# An antibody against a helical surface of a DUF3806 protein

The site on this DUF3806 domain-containing protein from Actinomycetes posed a mixed chemical problem. Its largely helical surface set hydrophobic side chains beside glutamates and exposed backbone groups, so an antibody had to cover the greasy part while satisfying its polar rim. All structures and binding outcomes here were computed, and none was measured.

Target: MSLPVPLTVETAAALADSVVDAARQLNGVELDFSEASLAQVDAILDEFHEIGSRATASATVAFGAYIGEVLVRNAGYRWRDTTAEERDLYGGWPMVVARDADQKVANPIGKAFKRVDNGPGEGVAFFYTVMAQS

Starting Fv: VH: QVQLVQSGSELKKPGASVKVSCKASGYTFTDNDLHWVRQAPGQGLEWMGWINVKKGIITYADDFKGRFVFSLDTSVSTAYLQISSLKAEDTAVYYCARDLGSFGILAYWGQGTLVTVSS VL: DIVMTQSPLSLPVTPGEPASISCKSSQSLLNEFFKEFFLAWYLQKPGQSPQLLIYWAYYRFSGVPDRFSGSGSGTDFTLKISRVEAEDVGVYYCKQSLIGNAFGQGTKLEIK

Here is the predicted structure of the unmutated complex.
């Protein structure tokens, strides 16, 4: 699997921006990094379910970066590298978003994969609501 | 299990109209797009167009703009193909097919409806 | 418009032997966002509706035997059957869905 931009702390926002362009071009959807836009992300990821997360992996990572960026812009999170311990727990994903004020950590990329694999019970809009709470 | 059941064969004269139905079951009808595909006797498959079922947006292949009309009745999970001003060259099997999403991957097919147009 | 060209148009095989069907497109089928080729393969057995075999060039659809595989990239794609069985007889179609939708003209696989 290759990504349009390598996934790092420095490139996560750019990868999220590629989702905005792709959603506009492919789906006719305007994603604006608002909480409300996550319902549209849920609908798009639903389309990946029968295709499979292996086939859609590059796109699913990019949508995960978008979800993370929504948390960064609206809920006080920042991107950071996973710790060695977190990497073992999260299946090797190199990055999370974290909120220093209350020590919350979220794995939006892993969440996007769960949404694709398991369907609406893994909703990303609901995930945001839970993670944004203080 | 996903199932697409089409209406029965039709015998028509040139100039008449026909309406083929495609009833879907085993999934939420608005979750996936539907396509229509034509196959003339002894010929290959020819894509006619598709319907975004959730949004109700219809796209026709260039050769099928005009006499071919797609429509939906979501209350009975059914898609329709109507062909007006039938010509002998419209004789074909017409298939409906369900996309895996919106990507043109035709995973589930109806059994086909033979429309015969002869004088 | 993207033109899809299959070869051969007729393919006689002996059961147990491999088979290869080529599909060429007039332009690349790569989707830049997904990084996948929007090419699928279908089989239409005699008297039946078409059935999906492979999507996005490489991925086997659920229930399709693993003797079917897809390969290729860009504009050149191949469907392979590692050991042809009698039930594999029919017409094989490739289809692109990158820009619009278009089928190849079909390859008839027959037992000789």
């Amino acid at each position: 699997m290759s990504l349009p931009v390598p996934l790092t702390v420095e490139t996560a926002a750019a990868l999220a921006d590629s989702v905005v362009d792709a959603a506009r071009q492919l789906n006719g959807v305007e994603l604006d990094f608002s909480e409300a836009s996550l319902a549209q992300v849920d609908a798009i990821l639903d389309e990946f379910h029968e295709i499979g997360s292996r086939a859609t992996a590059s796109a699913t990572v990019a949508f995960g970066a978008y979800i993370g960026e929504v948390l960064v812009r609206n809920a006080g999170y920042r991107w950071r590298d996973t710790t060695a311990e977190e990497r073992d727990l999260y299946g090797g994903w190199p990055m999370v978003v974290a909120r220093d004020a209350d020590q919350k950590v979220a794995n939006p990329i892993g969440k996007a994969f769960k949404r694709v694999d398991n369907g609406p019970g893994e909703g990303v809009a609901f995930f945001y609501t839970v993670m944004a709470q203080s | 299990q996903v199932q697409l059941v089409q209406s029965g064969s039709e015998l028509k004269k040139p100039g008449a109209s026909v309406k083929v139905s495609c009833k879907a079951s085993g999934y939420t009808f608005t979750d996936n797009d539907l396509h229509w595909v034509r196959q003339a006797p002894g010929q290959g498959l020819e894509w006619m167009g598709w319907i975004n079922v959730k949004k109700g947006i219809i796209t026709y292949a260039d050769d099928f703009k005009g006499r071919f009309v797609f429509s939906l009745d979501t209350s009975v999970s059914t898609a329709y193909l109507q062909i007006s001003s039938l010509k002998a060259e419209d004789t074909a099997v017409y298939y409906c097919a369900r996309d895996l999403g919106s990507f043109g991957i035709l995973a589930y097919w109806g059994q086909g409806t033979l429309v015969t147009v002869s004088s | 418009d993207i033109v899809m060209t299959q070869s051969p148009l007729s393919l006689p095989v002996t059961p147990g032997e491999p088979a290869s069907i080529s599909c060429k497109s007039s332009q690349s089928l790569l989707n830049e966002f997904f990084k996948e080729f929007f090419l699928a393969w279908y089989l239409q057995k005699p008297g039946q509706s078409p059935q999906l075999l492979i999507y996005w060039a490489y991925y086997r659809f659920s229930g399709v035997p693993d003797r079917f595989s897809g390969s290729g990239s860009g504009t050149d794609f191949t469907l392979k059957i590692s050991r042809v069985e009698a039930e594999d007889v029919g017409v094989y179609y490739c289809k692109q869905s990158l820009i619009g939708n278009a089928f190849g003209q079909g390859t008839k696989l027959e037992i000789k």

Numbering is sequential along each chain. Antibody residues carry VH or VL, and those without a prefix belong to the target.

Initially, VL F33 and VL F34 lay across the hydrophobic face, while VH L100, VH F103 and VL W56 gathered around I51. VH N32 and VH R98 engaged E50.

## The rim and the hydrophobic face

The first design, VL Y59E in CDR-L2, ranked far lower than the start. The tyrosine had rested against R54 and A55, but glutamate kept only A55 and formed no salt bridge with the arginine. VL F34 also lost touch with T56.

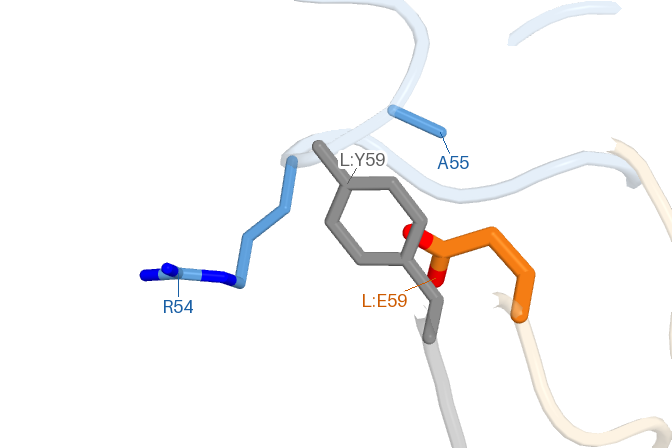
VL Y59E near R54 and A55, with the old side chain gray, the new one orange and target residues blue. In every panel, a dashed line is a polar contact in that particular model; the text follows the consensus of the predictions, so the two can differ.

With VH S102K in CDR-H3, predicted binding was stronger. Serine had hydrogen-bonded to E47; lysine lay along that glutamate, formed a salt bridge with it and hydrogen-bonded to the L26 backbone. Its reach and positive charge probably suited this acidic edge. This became the best design so far.

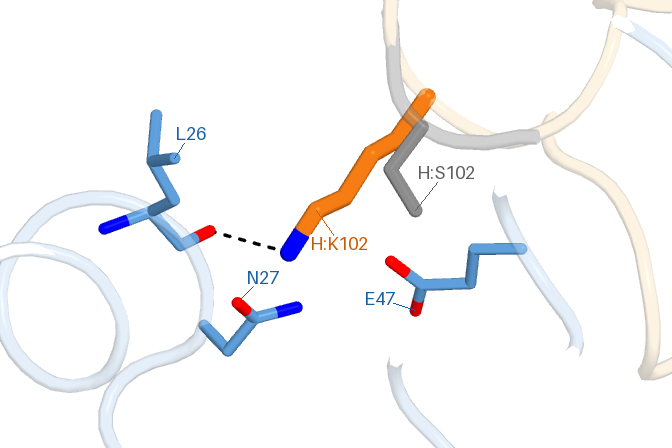
VH S102K with target residues L26, N27 and E47.

VL F34T in CDR-L1 was predicted to bind much worse. The phenylalanine had nestled among L26, F48, T56 and A59, and with threonine the complex could not be modelled reliably. A short, branched side chain presumably could not span that patch.

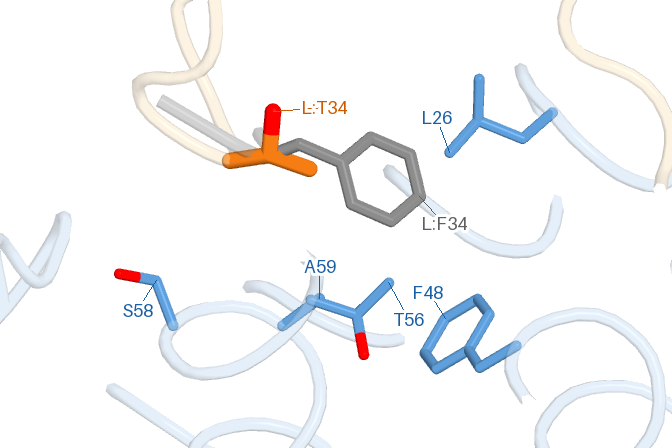
VL F34T overlaid on the earlier design's pose, with L26, F48, T56, S58 and A59.

## Around target I51 and A55

VL Y59D ranked lower than the best design so far. Aspartate lost R54 and only grazed A55. VL K35 gained contact with S58, but VL Y55 lost its hydrogen bond to the I51 backbone. Again, an acid failed to pair with the nearby arginine.

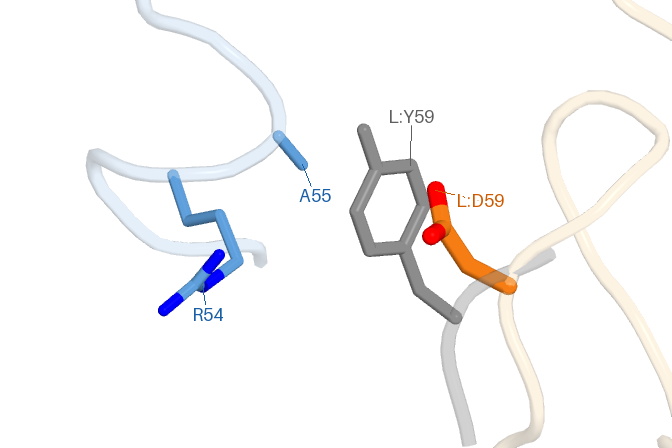
VL Y59D beside R54 and A55.

VL Y59M also weakened predicted binding. Methionine kept the contact with A55 but not R54, while VL F33 picked up P4. Since a neutral replacement fell short too, the tyrosine's flat ring may have mattered.

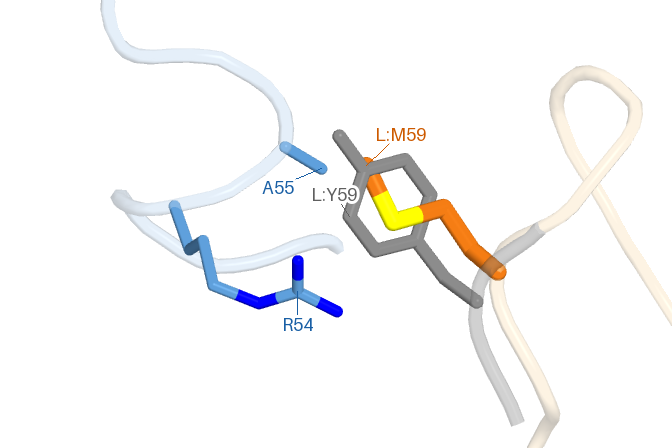
VL Y59M with target residues R54 and A55.

VL E36Q in CDR-L1 ranked higher. Glutamate had merely brushed A55, whereas glutamine hydrogen-bonded to its backbone. An amide can donate to a backbone carbonyl, as a charged carboxylate cannot, which plausibly explained the gain. The mutation joined VH S102K in the best design so far.

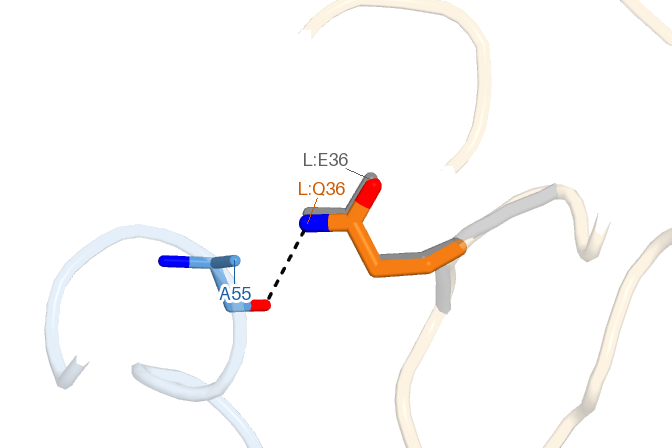
VL E36Q next to A55.

The framework mutation VL Y55H left predicted binding about the same and was not kept. Tyrosine had leaned on I51 and hydrogen-bonded to its backbone, while histidine hardly reached it. Those contacts were apparently dispensable.

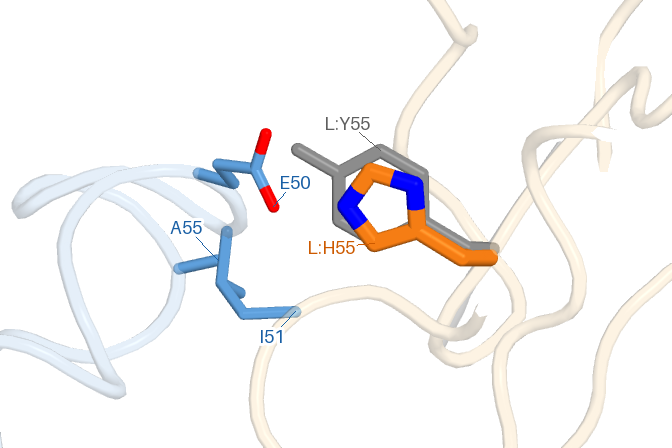
VL Y55H with E50, I51 and A55.

## The CDR-L1 and CDR-H3 contacts

Predicted binding was much weaker with VL F34D, and no dependable pose emerged. The mutation replaced the ring that had contacted L26, F48, T56 and A59 with a small charged group, probably costly to bury there.

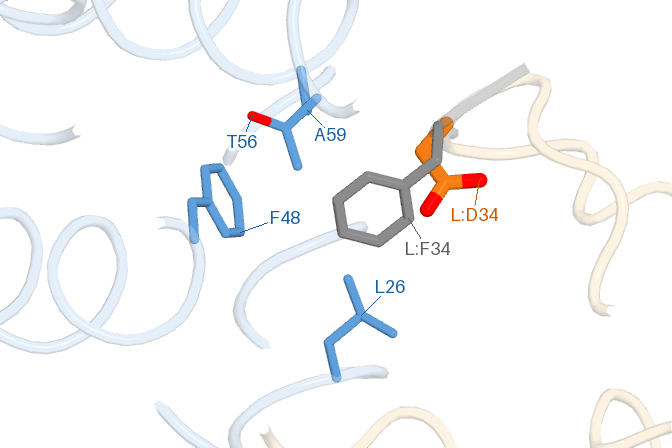
VL F34D superimposed on the earlier pose, among L26, F48, T56 and A59.

A design combining VH F103G and VL K35A ranked far lower, and its placement on the target was uncertain. The phenylalanine had covered F48 and I51, and the lysine had lain against S2 and S58. Losing the ring and loosening CDR-H3 with glycine could have hurt, but the two mutations' effects could not be separated.

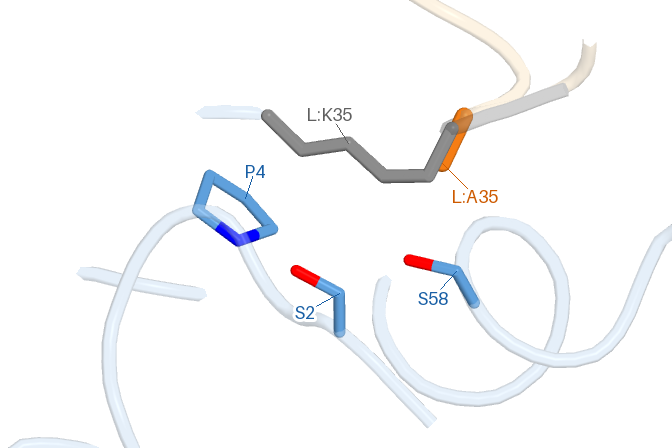
VL K35A laid onto the earlier pose, with S2, P4 and S58.

## The VL contacts along the I51–A59 stretch

Together, VL Y55F and VL Y59H made little difference to the ranking and were set aside. Phenylalanine stayed against I51 without the hydrogen bond. Histidine rested on A55, as did the tyrosine it replaced, which by then no longer contacted R54. This fitted a preference for a ring at VL 59, though histidine was never tested there alone.

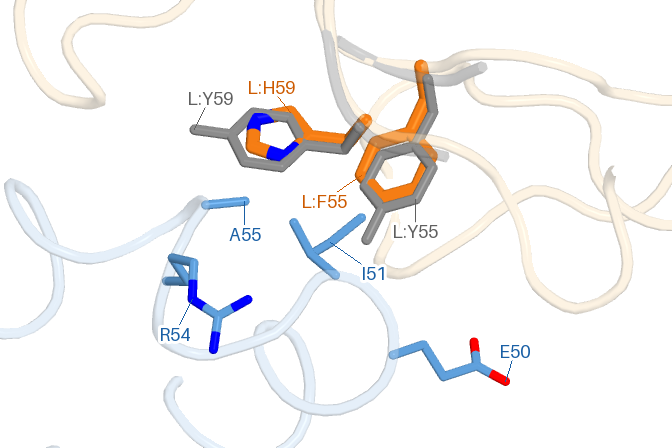
VL Y55F and VL Y59H with E50, I51, R54 and A55.

VL Q36L was predicted to bind far worse. Leucine could not make glutamine's hydrogen bond to the A55 backbone and scarcely met that residue. VL F33 gained S18, but VL F34 lost T56 and VL Y55 came away from I51, suggesting that the surrounding interface had shifted.

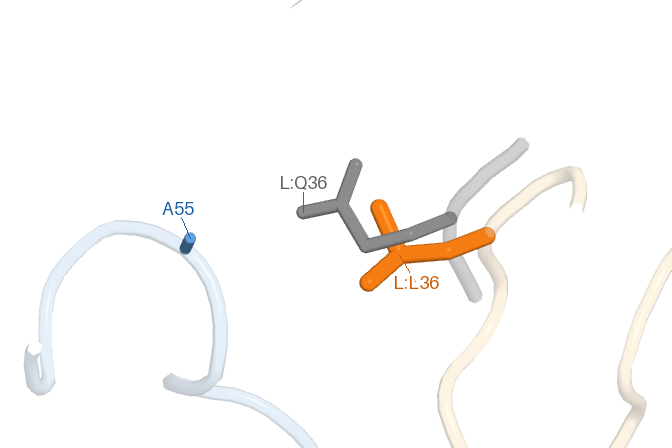
VL Q36L beside A55.

VL Y55W ranked about level with the best design so far, which stayed in place. Tryptophan gave up the backbone hydrogen bond and lay against both I51 and A55. The position seemed to accommodate rings of different sizes without rewarding extra bulk.

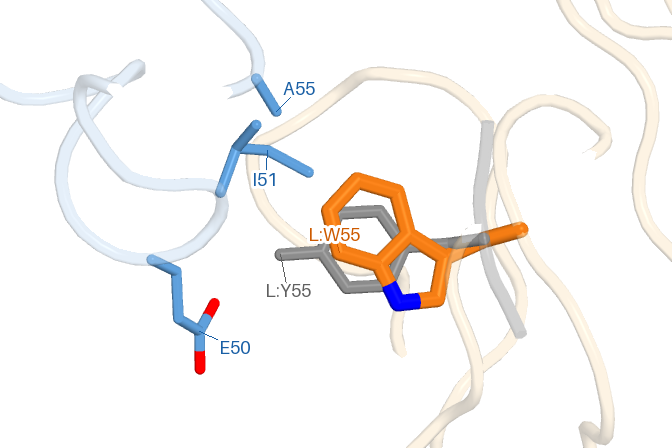
VL Y55W with target residues E50, I51 and A55.

With VL F34S, predicted binding was far weaker, and the pose was again unreliable. Serine offered almost nothing to replace the ring's packing against L26, F48, T56 and A59. Neutral and charged substitutes had fared alike, pointing to lost hydrophobic bulk as the common cause.

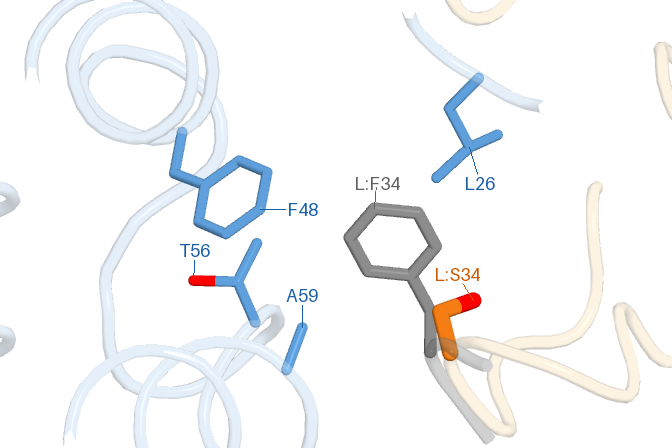
VL F34S placed on the earlier pose, with L26, F48, T56 and A59.

## The CDR-L1 flanks and CDR-H3

The pair VL N31Q and VL Y55F ranked higher and was carried forward. The CDR-L1 asparagine had made no persistent contact, and glutamine just reached L26. Phenylalanine lost the tyrosine's hydrogen bond and only skimmed I51. Elsewhere, VH F103 gained contact with E47, while VH K102 lost its salt bridge to it. These changes did not clearly explain the improvement, and neither mutation was tested alone.

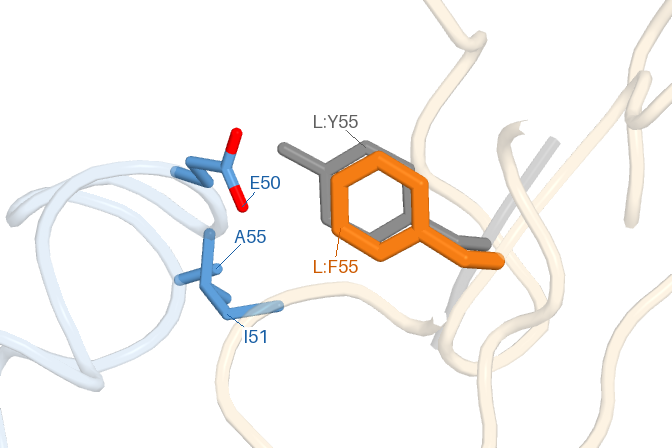
VL Y55F near E50, I51 and A55.

VL K35N left predicted binding essentially unchanged and was not adopted. Lysine had rested on S2, and asparagine made only glancing contact with S2 and S58. Neither length nor charge appeared important at this edge.

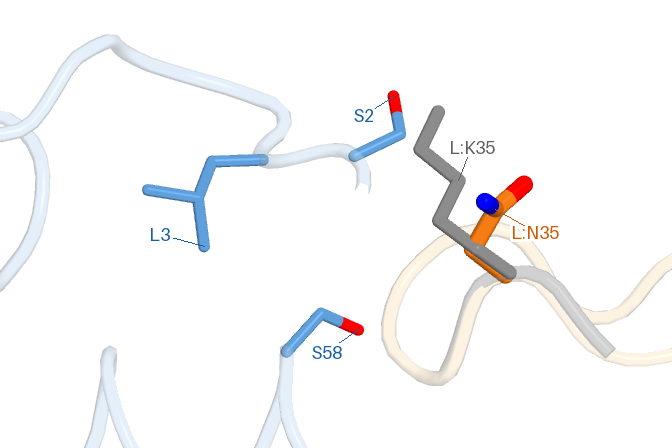
VL K35N with S2, L3 and S58.

The combination of VH D99Q and VH F103I was predicted to bind much worse. Aspartate had been marginally in touch with E50, and phenylalanine had packed against E47, F48 and I51; neither replacement held a lasting contact. VH N32 lost its hydrogen bond to E50, VL F34 lost T56, and VH K55 switched from the N27 backbone to that of G28. New contacts from VL F33 to S18 and VL K35 to L3 evidently did not compensate. Both designs lacking VH F103 ranked far lower, but each carried a second mutation.

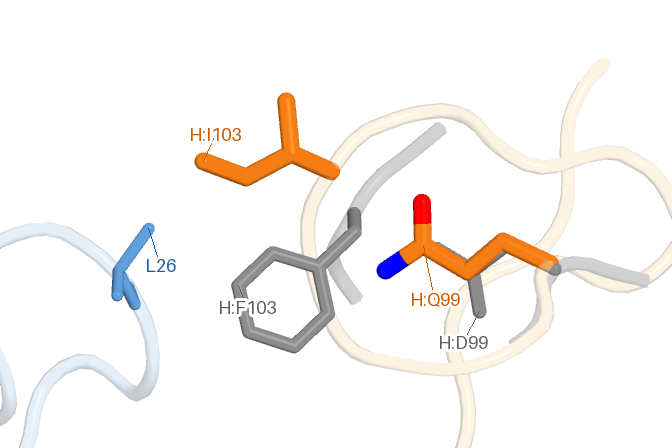
VH F103I and VH D99Q, with the old binder laid onto the new pose and L26 drawn.

## What the target wants

The best design overall carried VH S102K, VL N31Q, VL E36Q and VL Y55F. It ranked far higher than the start, and its interface was predicted with confidence.

Final Fv: VH: QVQLVQSGSELKKPGASVKVSCKASGYTFTDNDLHWVRQAPGQGLEWMGWINVKKGIITYADDFKGRFVFSLDTSVSTAYLQISSLKAEDTAVYYCARDLGKFGILAYWGQGTLVTVSS VL: DIVMTQSPLSLPVTPGEPASISCKSSQSLLQEFFKQFFLAWYLQKPGQSPQLLIFWAYYRFSGVPDRFSGSGSGTDFTLKISRVEAEDVGVYYCKQSLIGNAFGQGTKLEIK

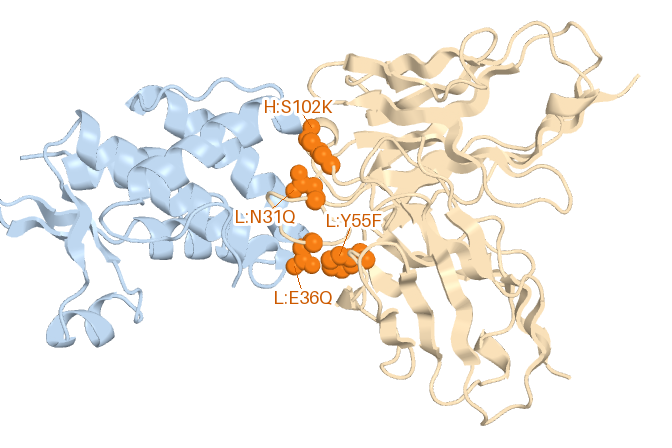
The final complex, with the target pale blue, the binder pale orange and side chains that differ from the start as orange spheres.

The predictions favored an aromatic core, most clearly phenylalanine at VL 34 against L26, F48, T56 and A59, and less certainly at VH 103 against F48 and I51. VL F33, VL W56 and VH L100 completed the modelled packing, while VH N32 and VH R98 held E50 and VH K55 held the N27 backbone, though none of these was varied.

At the rim, they favored glutamine at VL 36, hydrogen-bonded to the A55 backbone, and lysine at VH 102 alongside E47, even though its salt bridge did not persist. VL Q31 and VL F55 were supported only as a pair. VL 55 otherwise tolerated different rings, and VL 35 accepted asparagine. The predictions argued against small polar or acidic residues at VL 34, leucine or glutamate at VL 36, and exchanging the ring at VL 59 for an acid or methionine.